# Designing a minibinder against a pyridoxamine 5'-phosphate oxidase domain

Our target is a pyridoxamine 5'-phosphate oxidase N-terminal domain-containing protein from Candidatus Nomurabacteria.

Target sequence: MFMDNKLLKEIITFLKGDKQKLCTVNTVTEDCKPESAFVYYTFDENLNIYFITRAGSRKYQNGLKNPNISFVTFTENPPKTLQLEGTLSVVTDPKAQRELFPELVTLATERNLVPPISQMDTSEVMFMKITPTWVRFGNFELGRNGDMFQEIKIKG

Starting binder: GKTEEEELAEKNEESVEVFKKYFQKRLKIEGKDKLSEKKKEKILKKAIKLGKKQLKEKIKKNPDLTIEEKAKYLEAQVQFELMMALR

The predicted pose of the binder on its target:
Amino acid sequence: MFMDNKLLKEIITFLKGDKQKLCTVNTVTEDCKPESAFVYYTFDENLNIYFITRAGSRKYQNGLKNPNISFVTFTENPPKTLQLEGTLSVVTDPKAQRELFPELVTLATERNLVPPISQMDTSEVMFMKITPTWVRFGNFELGRNGDMFQEIKIKG
Amino acid sequence: GKTEEEELAEKNEESVEVFKKYFQKRLKIEGKDKLSEKKKEKILKKAIKLGKKQLKEKIKKNPDLTIEEKAKYLEAQVQFELMMALR
């Protein structure tokens, strides 16, 4: 994935500053209906988005049949947002899972939220990855006279 | 006063009881509570060792972590290693 280094750094700074790490992910049912859910997320330097879900969840089941997914998160201070579309897949590599688990679980613990994951059979825990194909970054500090939105298509 | 290293060591020792409680719950969830006590002990010790190794790498990359953040990271890593060991 190639992206303007300046914009990528700005988006990474935004995501690091989002202390809640809470987002909406949006999947499509088999009969083409949208479904939304809140998840805690983390990310990497290429803007891949990661979250954990149950194997029985609608987000996981929808993604098995239609991997198209969208993501949105925002902060109020500073007033910024990231919208992202991409392709959902499962992270099966145990080394990758080991790196992801504390990031996703530690956040829930810090907010005095114990995710059901700690109570689930391990076979029900799915590590998910969104590979971005399109992103739109919004910075509302710039106002209407600036470039409030910057948009990148990552796959053609 | 205590050094950060001494405070972290004390926090980690307090966490061992947390790990034991979590491990007992995990054994029940995975249907593995009938393993021998020797095997259970080996699994728990290995998970803690692996978690501490991962914490050392996290600290190298993030030198500003607080004692509480280090303890929480270790807890999460031990949980993961126990999940993998009992899978």

Nothing here is measured experimentally: every structure and binding effect is a computational prediction.

## Helix 3 and the target surface around Phe101

We begin with Q54E, Q77W, Q79W and E81T. The binder's Gln54, Gln77 and Glu81 all engage target Arg98, Glu81 through a salt bridge, while Gln77 also touches Pro102 and Gln79 touches Phe101. The predicted result is a large loss relative to our baseline, the starting binder. No reliable bound arrangement emerges. Losing the salt bridge or crowding in two tryptophans could each be responsible.

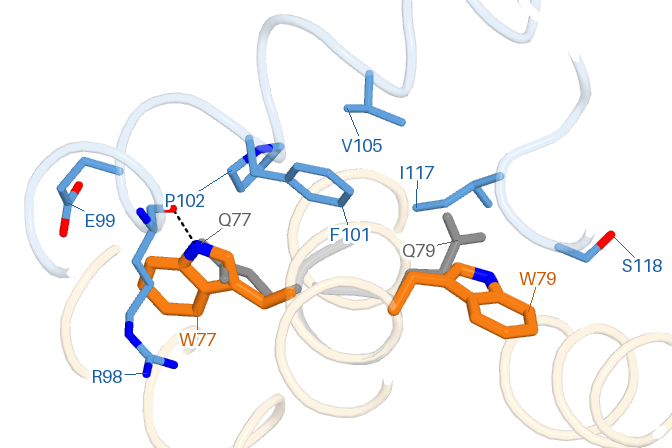
Q77W and Q79W near target Arg98, Phe101 and Pro102, with old side chains gray, new ones orange and target residues blue. Each close-up shows one of several predicted models, with close polar atoms joined by dashes; the description keeps to bonds found in a majority of the models.

Next come F80N and M83L. Binder Phe80 nestles among target Gln97, Arg98, Phe101 and Phe127, and Met83 lies against Phe101, Thr122 and Val125. Put simply, the pair is predicted to make the binder stick far less tightly. Again the model cannot place it with confidence. Small, polar asparagine is probably a poor substitute for a ring here, though leucine may share the blame.

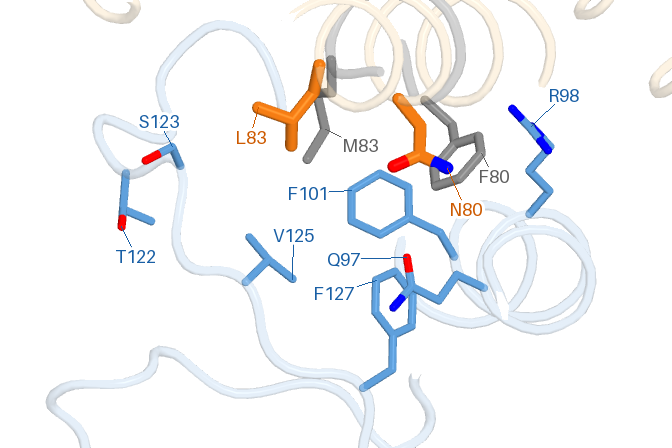
F80N and M83L beside target Arg98, Phe101, Val125 and Phe127.

Now take Y73H, where the binder's tyrosine rests against target Pro102. The model suggests that affinity stays about where it was. Histidine keeps that contact, so a smaller ring seems sufficient. The baseline is unchanged.

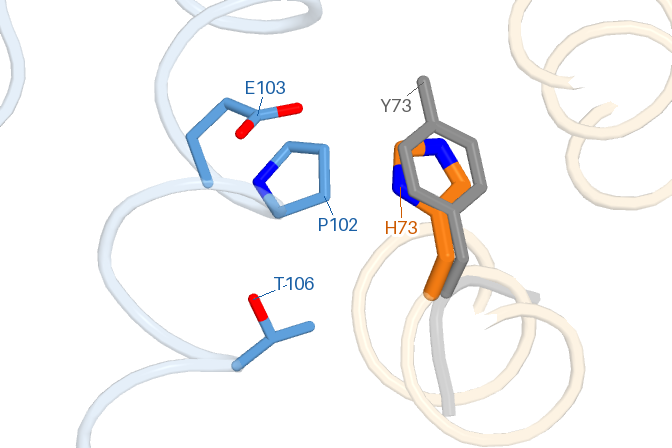
Y73H with target Pro102, Glu103 and Thr106.

Our next design combines Y73H with E13K, K34G and Q77N. Binder Glu13 and Lys34 have no lasting target contact. Tyr73 and Gln77 touch target Pro102, and Gln77 hydrogen-bonds to the Arg98 backbone. The prediction places this design above the baseline, and we carry all four mutations forward. His73 still meets Pro102, Asn77 only grazes it, and positions 13 and 34 remain uninvolved. Binder Tyr22 and Gln79 gain hydrogen bonds to target Ser118, which may help, but no single mutation earns the credit.

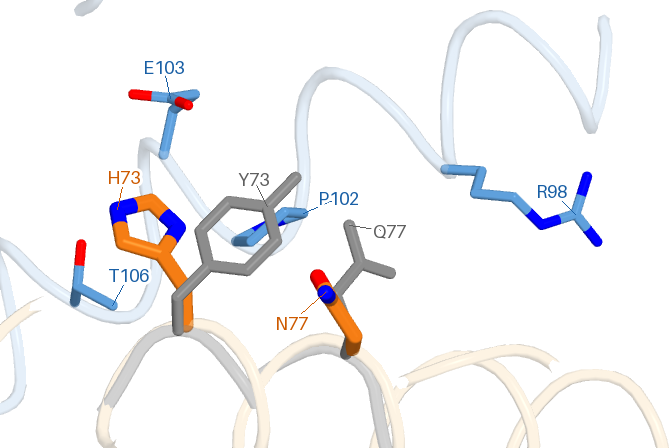
Y73H and Q77N near target Arg98 and Pro102.

## The target edge from Ser118 to Thr122

Consider Y22Q, R26N, Q79Y and M83Q. Binder Tyr22, Arg26 and Gln79 hydrogen-bond to target Ser118, Arg26 also to the Met120 backbone, and Met83 touches Phe101 and Thr122. From what the model says, this set likely diminishes binding severely. The binder shifts, Gln22 scarcely reaches Ser118, and Asn26 loses contact. Tyr79 finds Phe101, Ile117, Met120 and Thr122, and Gln83 hydrogen-bonds to Thr122, but these gains apparently cannot replace the old anchors.

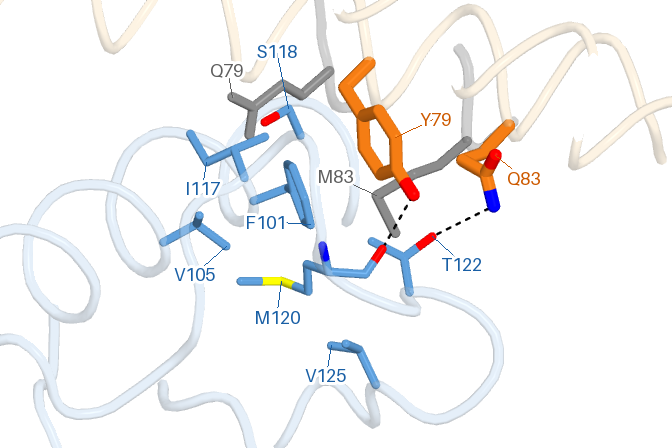
Q79Y and M83Q among target Phe101, Ile117, Met120 and Thr122.

Then we try R26E, Q79T, F80Y and E81D. Binder Arg26 and Gln79 hold that same edge, Phe80 contacts target Gln97, Arg98 and Phe101, and Glu81 pairs with Arg98. The computed effect on binding is strongly unfavorable. The binder shifts and Glu26 disengages, although Thr79 meets Phe101 and Ile117, Tyr80 hydrogen-bonds to Gln97, and Asp81 keeps the salt bridge. Position 26 is a plausible culprit, since glutamate cannot donate hydrogen bonds to backbone carbonyls.

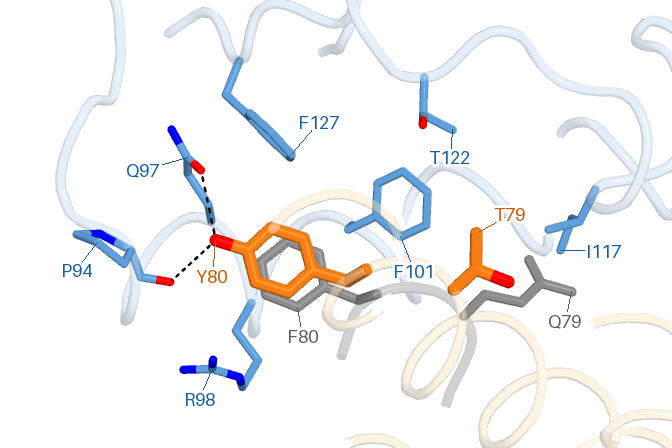
F80Y and Q79T with target Gln97, Phe101 and Ile117.

What about E7K, R26K, Q54Y and H73W? Binder Glu7 has no target partner, Arg26 grips the backbone of target Ser118 and Met120, Gln54 contacts Arg98, and His73 touches Pro102. For predicted binding, the result is rough parity, so the baseline stays. Lys7 remains free, Tyr54 leans on Arg98, and Trp73 spreads across Pro102, Glu103 and Thr106. Lys26 hydrogen-bonds to Met120 and Thr122, suggesting that another long, positive donor can serve here.

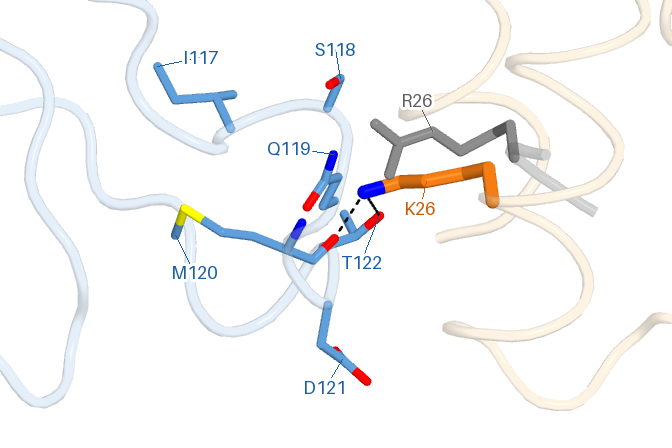
R26K beside target Ser118, Met120 and Thr122.

## The contact face of helix 3 and the binder's N-terminus

A76R replaces a binder alanine lying against target Pro102. This change is expected to make the binder hold on far less tightly. Arginine touches Pro102 and Val105 and hydrogen-bonds to Thr106, but binder His73 loses Pro102 and Gln79 loses Ser118. The likely reason is that a long side chain disturbs a close fit.

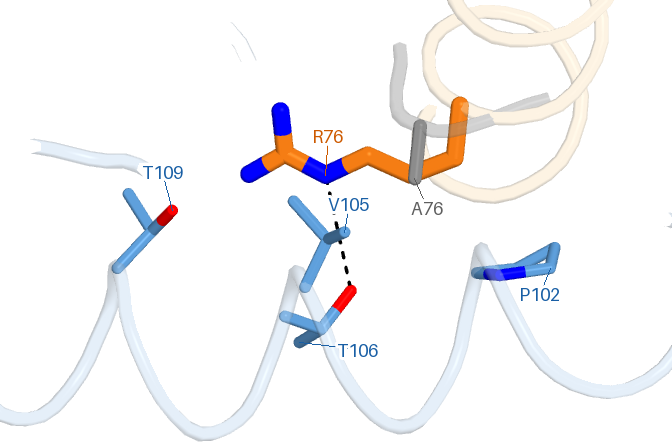
A76R with target Pro102, Val105 and Thr106.

Now we pair Q79W with F80Y. Binder Gln79 hydrogen-bonds to target Ser118, and Phe80 sits against Gln97, Arg98 and Phe101. The model suggests lower affinity than before. Trp79 contacts Phe101 and Ile117, while Tyr80 adds Phe127 and a hydrogen bond to Gln97. However, binder Tyr22 and Glu30 lose their hydrogen bonds to Ser118 and Thr122, so the added bulk may unsettle that edge.

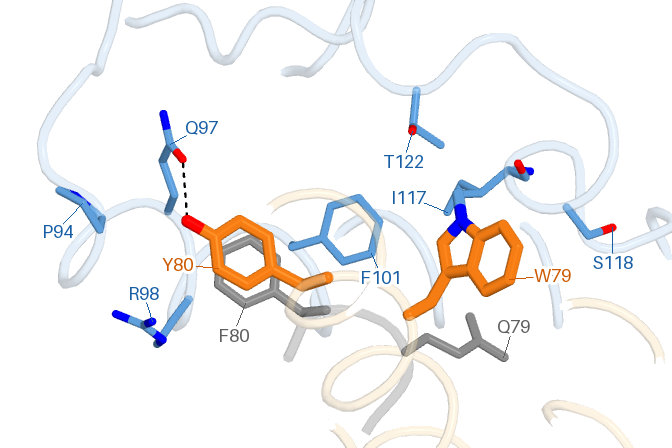
F80Y and Q79W near target Gln97, Phe101, Ile117 and Ser118.

K2L changes a residue at the binder's N-terminus with no regular target contact. The prediction puts it about level with the baseline, which we keep. Leucine finds no partner either. Binder Tyr22 and Gln79 lose their hydrogen bonds to target Ser118 at no clear cost, so those bonds may be dispensable.

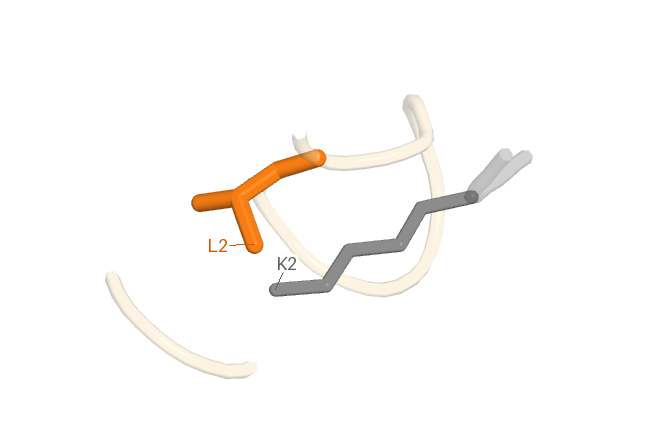
K2L, with the old binder overlaid on the new pose and no target residue close enough to draw.

Next are Q54M, N77L, F80Y and E81D. Binder Gln54 hydrogen-bonds to the backbone of target Arg98, Asn77 brushes Pro102, and Phe80 and Glu81 both meet Arg98. According to the model, binding likely weakens greatly. All four replacements touch Arg98, and Asp81 retains the salt bridge, but Met54 cannot make the hydrogen bond. Binder Tyr22, Arg26 and Gln79 also lose their bonds to Ser118. Perhaps repacking around Arg98 strains the other edge, though we cannot isolate a cause.

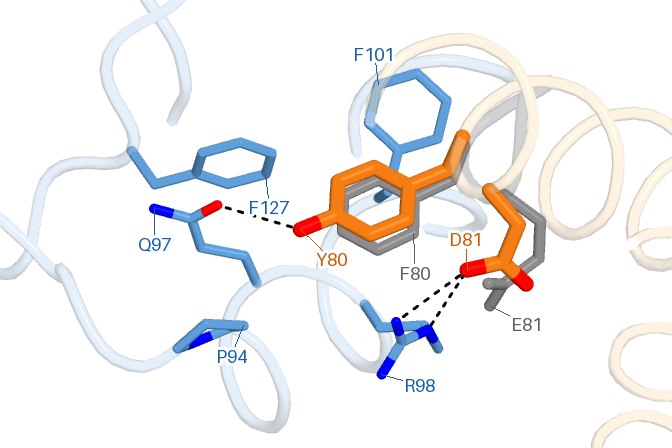
F80Y and E81D with target Gln97, Arg98 and Phe101.

## Charged contacts and their neighbors

K58V replaces the helix 2 lysine that forms a salt bridge with target Glu103. Its predicted effect is unfavorable. Valine makes no lasting contact, and binder Lys72 also loses a salt bridge with target Glu110. This acidic stretch seems to reward a positive side chain long enough to reach it.

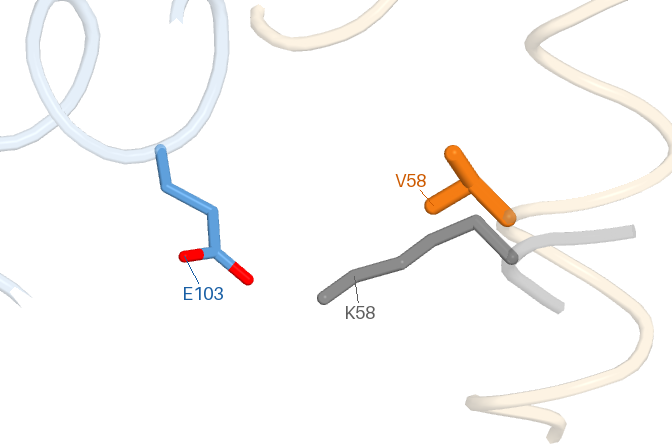
K58V opposite target Glu103.

Take E30Q with E81L. Binder Glu30 hydrogen-bonds to target Thr122 while sitting near the like-charged Asp121, and Glu81 pairs with Arg98. The computed result is a large loss against the baseline. Both replacements only skim their former partners. Any relief from repulsion is apparently outweighed by losing the hydrogen bonds, the salt bridge, or both.

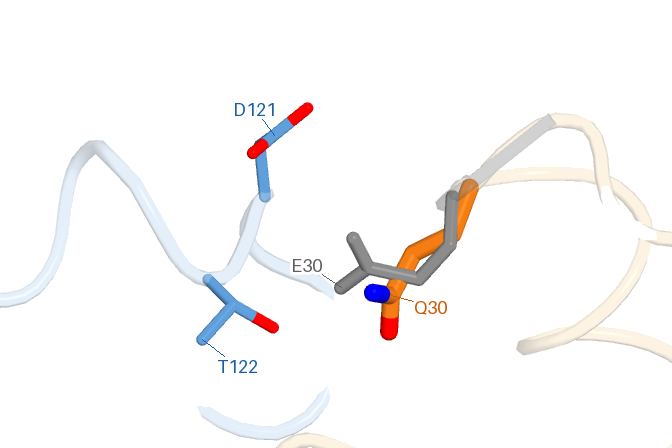
E30Q beside target Asp121 and Thr122.

Here is F80Y alone, changing the binder ring that meets target Gln97, Arg98 and Phe101. The binder is predicted to stick much as before, and we keep phenylalanine. Tyrosine preserves the packing, reaches Phe127 and hydrogen-bonds to Gln97. The earlier losses involving F80Y therefore probably trace to its companions, including Q79W.

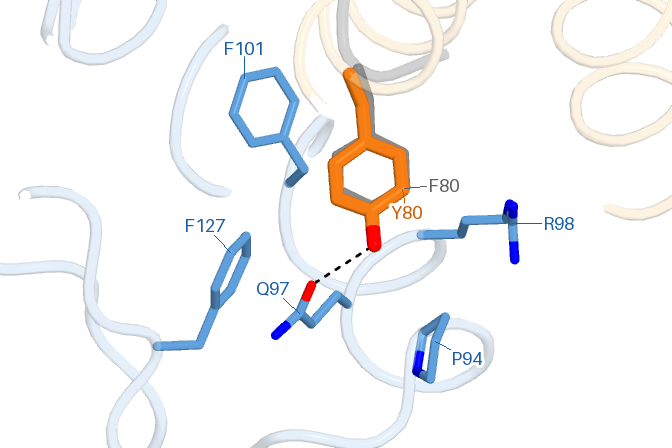
F80Y among target Gln97, Arg98, Phe101 and Phe127.

E68D and E69Q change two helix 3 glutamates, neither in steady contact with the target in this baseline. The model suggests higher affinity, and both mutations join the baseline. Asp68 stays free and Gln69 lightly touches target Glu110. Binder Lys72 trades its salt bridge for packing against Thr109 and Glu110, and His73 moves from Pro102 to Thr106. Removing a negative charge near Glu110 may help, though the mutations are not tested separately.

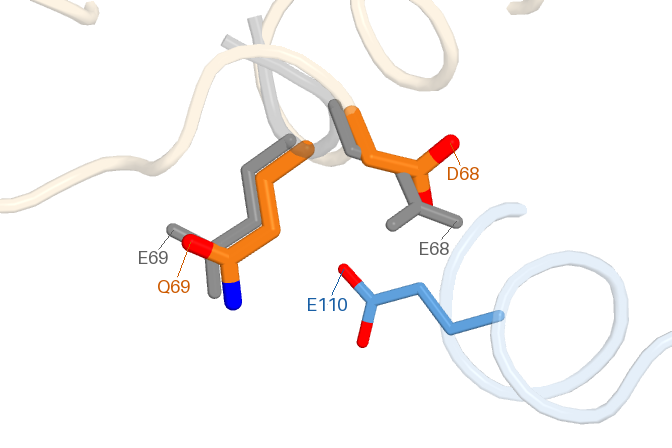
E69Q and E68D near target Glu110.

F19L changes a helix 1 phenylalanine with no persistent target contact. The prediction places it above the baseline, so we adopt it. Leucine makes no such contact either, and the interface does not explain the gain.

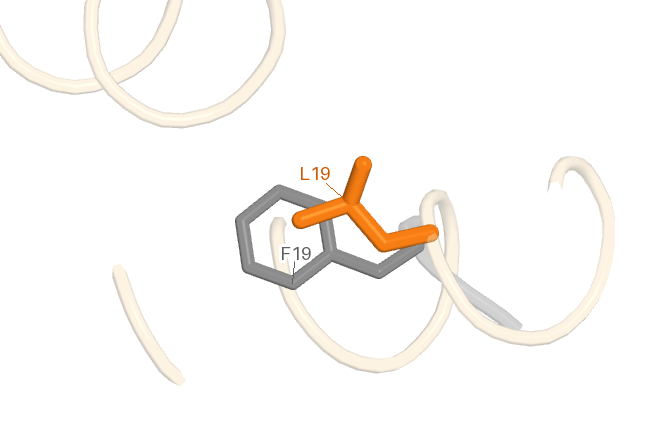
F19L, with no target residue near enough to be shown.

## What this target wants

The best design carries E13K, F19L, K34G, E68D, E69Q, Y73H and Q77N. It is predicted to bind far better than the starting binder, with a confidently modelled interface.

Best binder: GKTEEEELAEKNKESVEVLKKYFQKRLKIEGKDGLSEKKKEKILKKAIKLGKKQLKEKIKKNPDLTIDQKAKHLEANVQFELMMALR

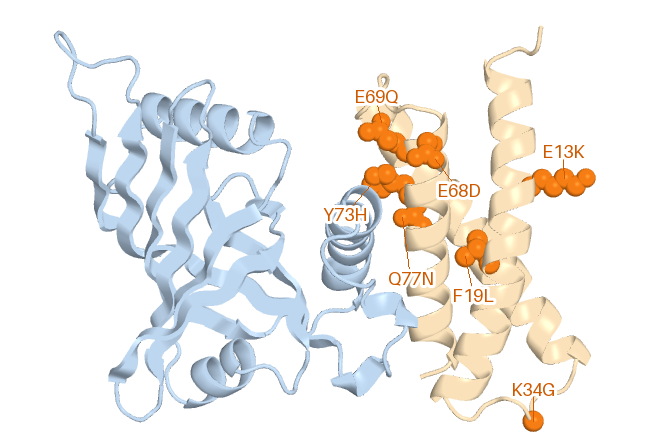
The final complex, with the target pale blue, the binder pale orange and side chains that differ from the start as orange spheres.

At the center, the predictions favor an aromatic ring at binder position 80 against target Gln97, Arg98 and Phe101, with Met83 alongside and a small residue at 76 facing Pro102. Position 73 appears to tolerate several rings.

Around that core, they favor keeping binder Glu81 and Gln54 at target Arg98, and Lys58 opposite Glu103. Along target Ser118 to Thr122, they favor a long, positive hydrogen-bond donor at 26, supported by Tyr22 and Glu30. A neutral residue at 69 may suit the neighborhood of target Glu110.

They argue against arginine at 76 and tryptophan at 79, and against sets of mutations that remove the ring at 80 or the charged anchors. Extra contacts alone do not guarantee better predicted binding, and the gains here all come from designs that leave those core residues in place.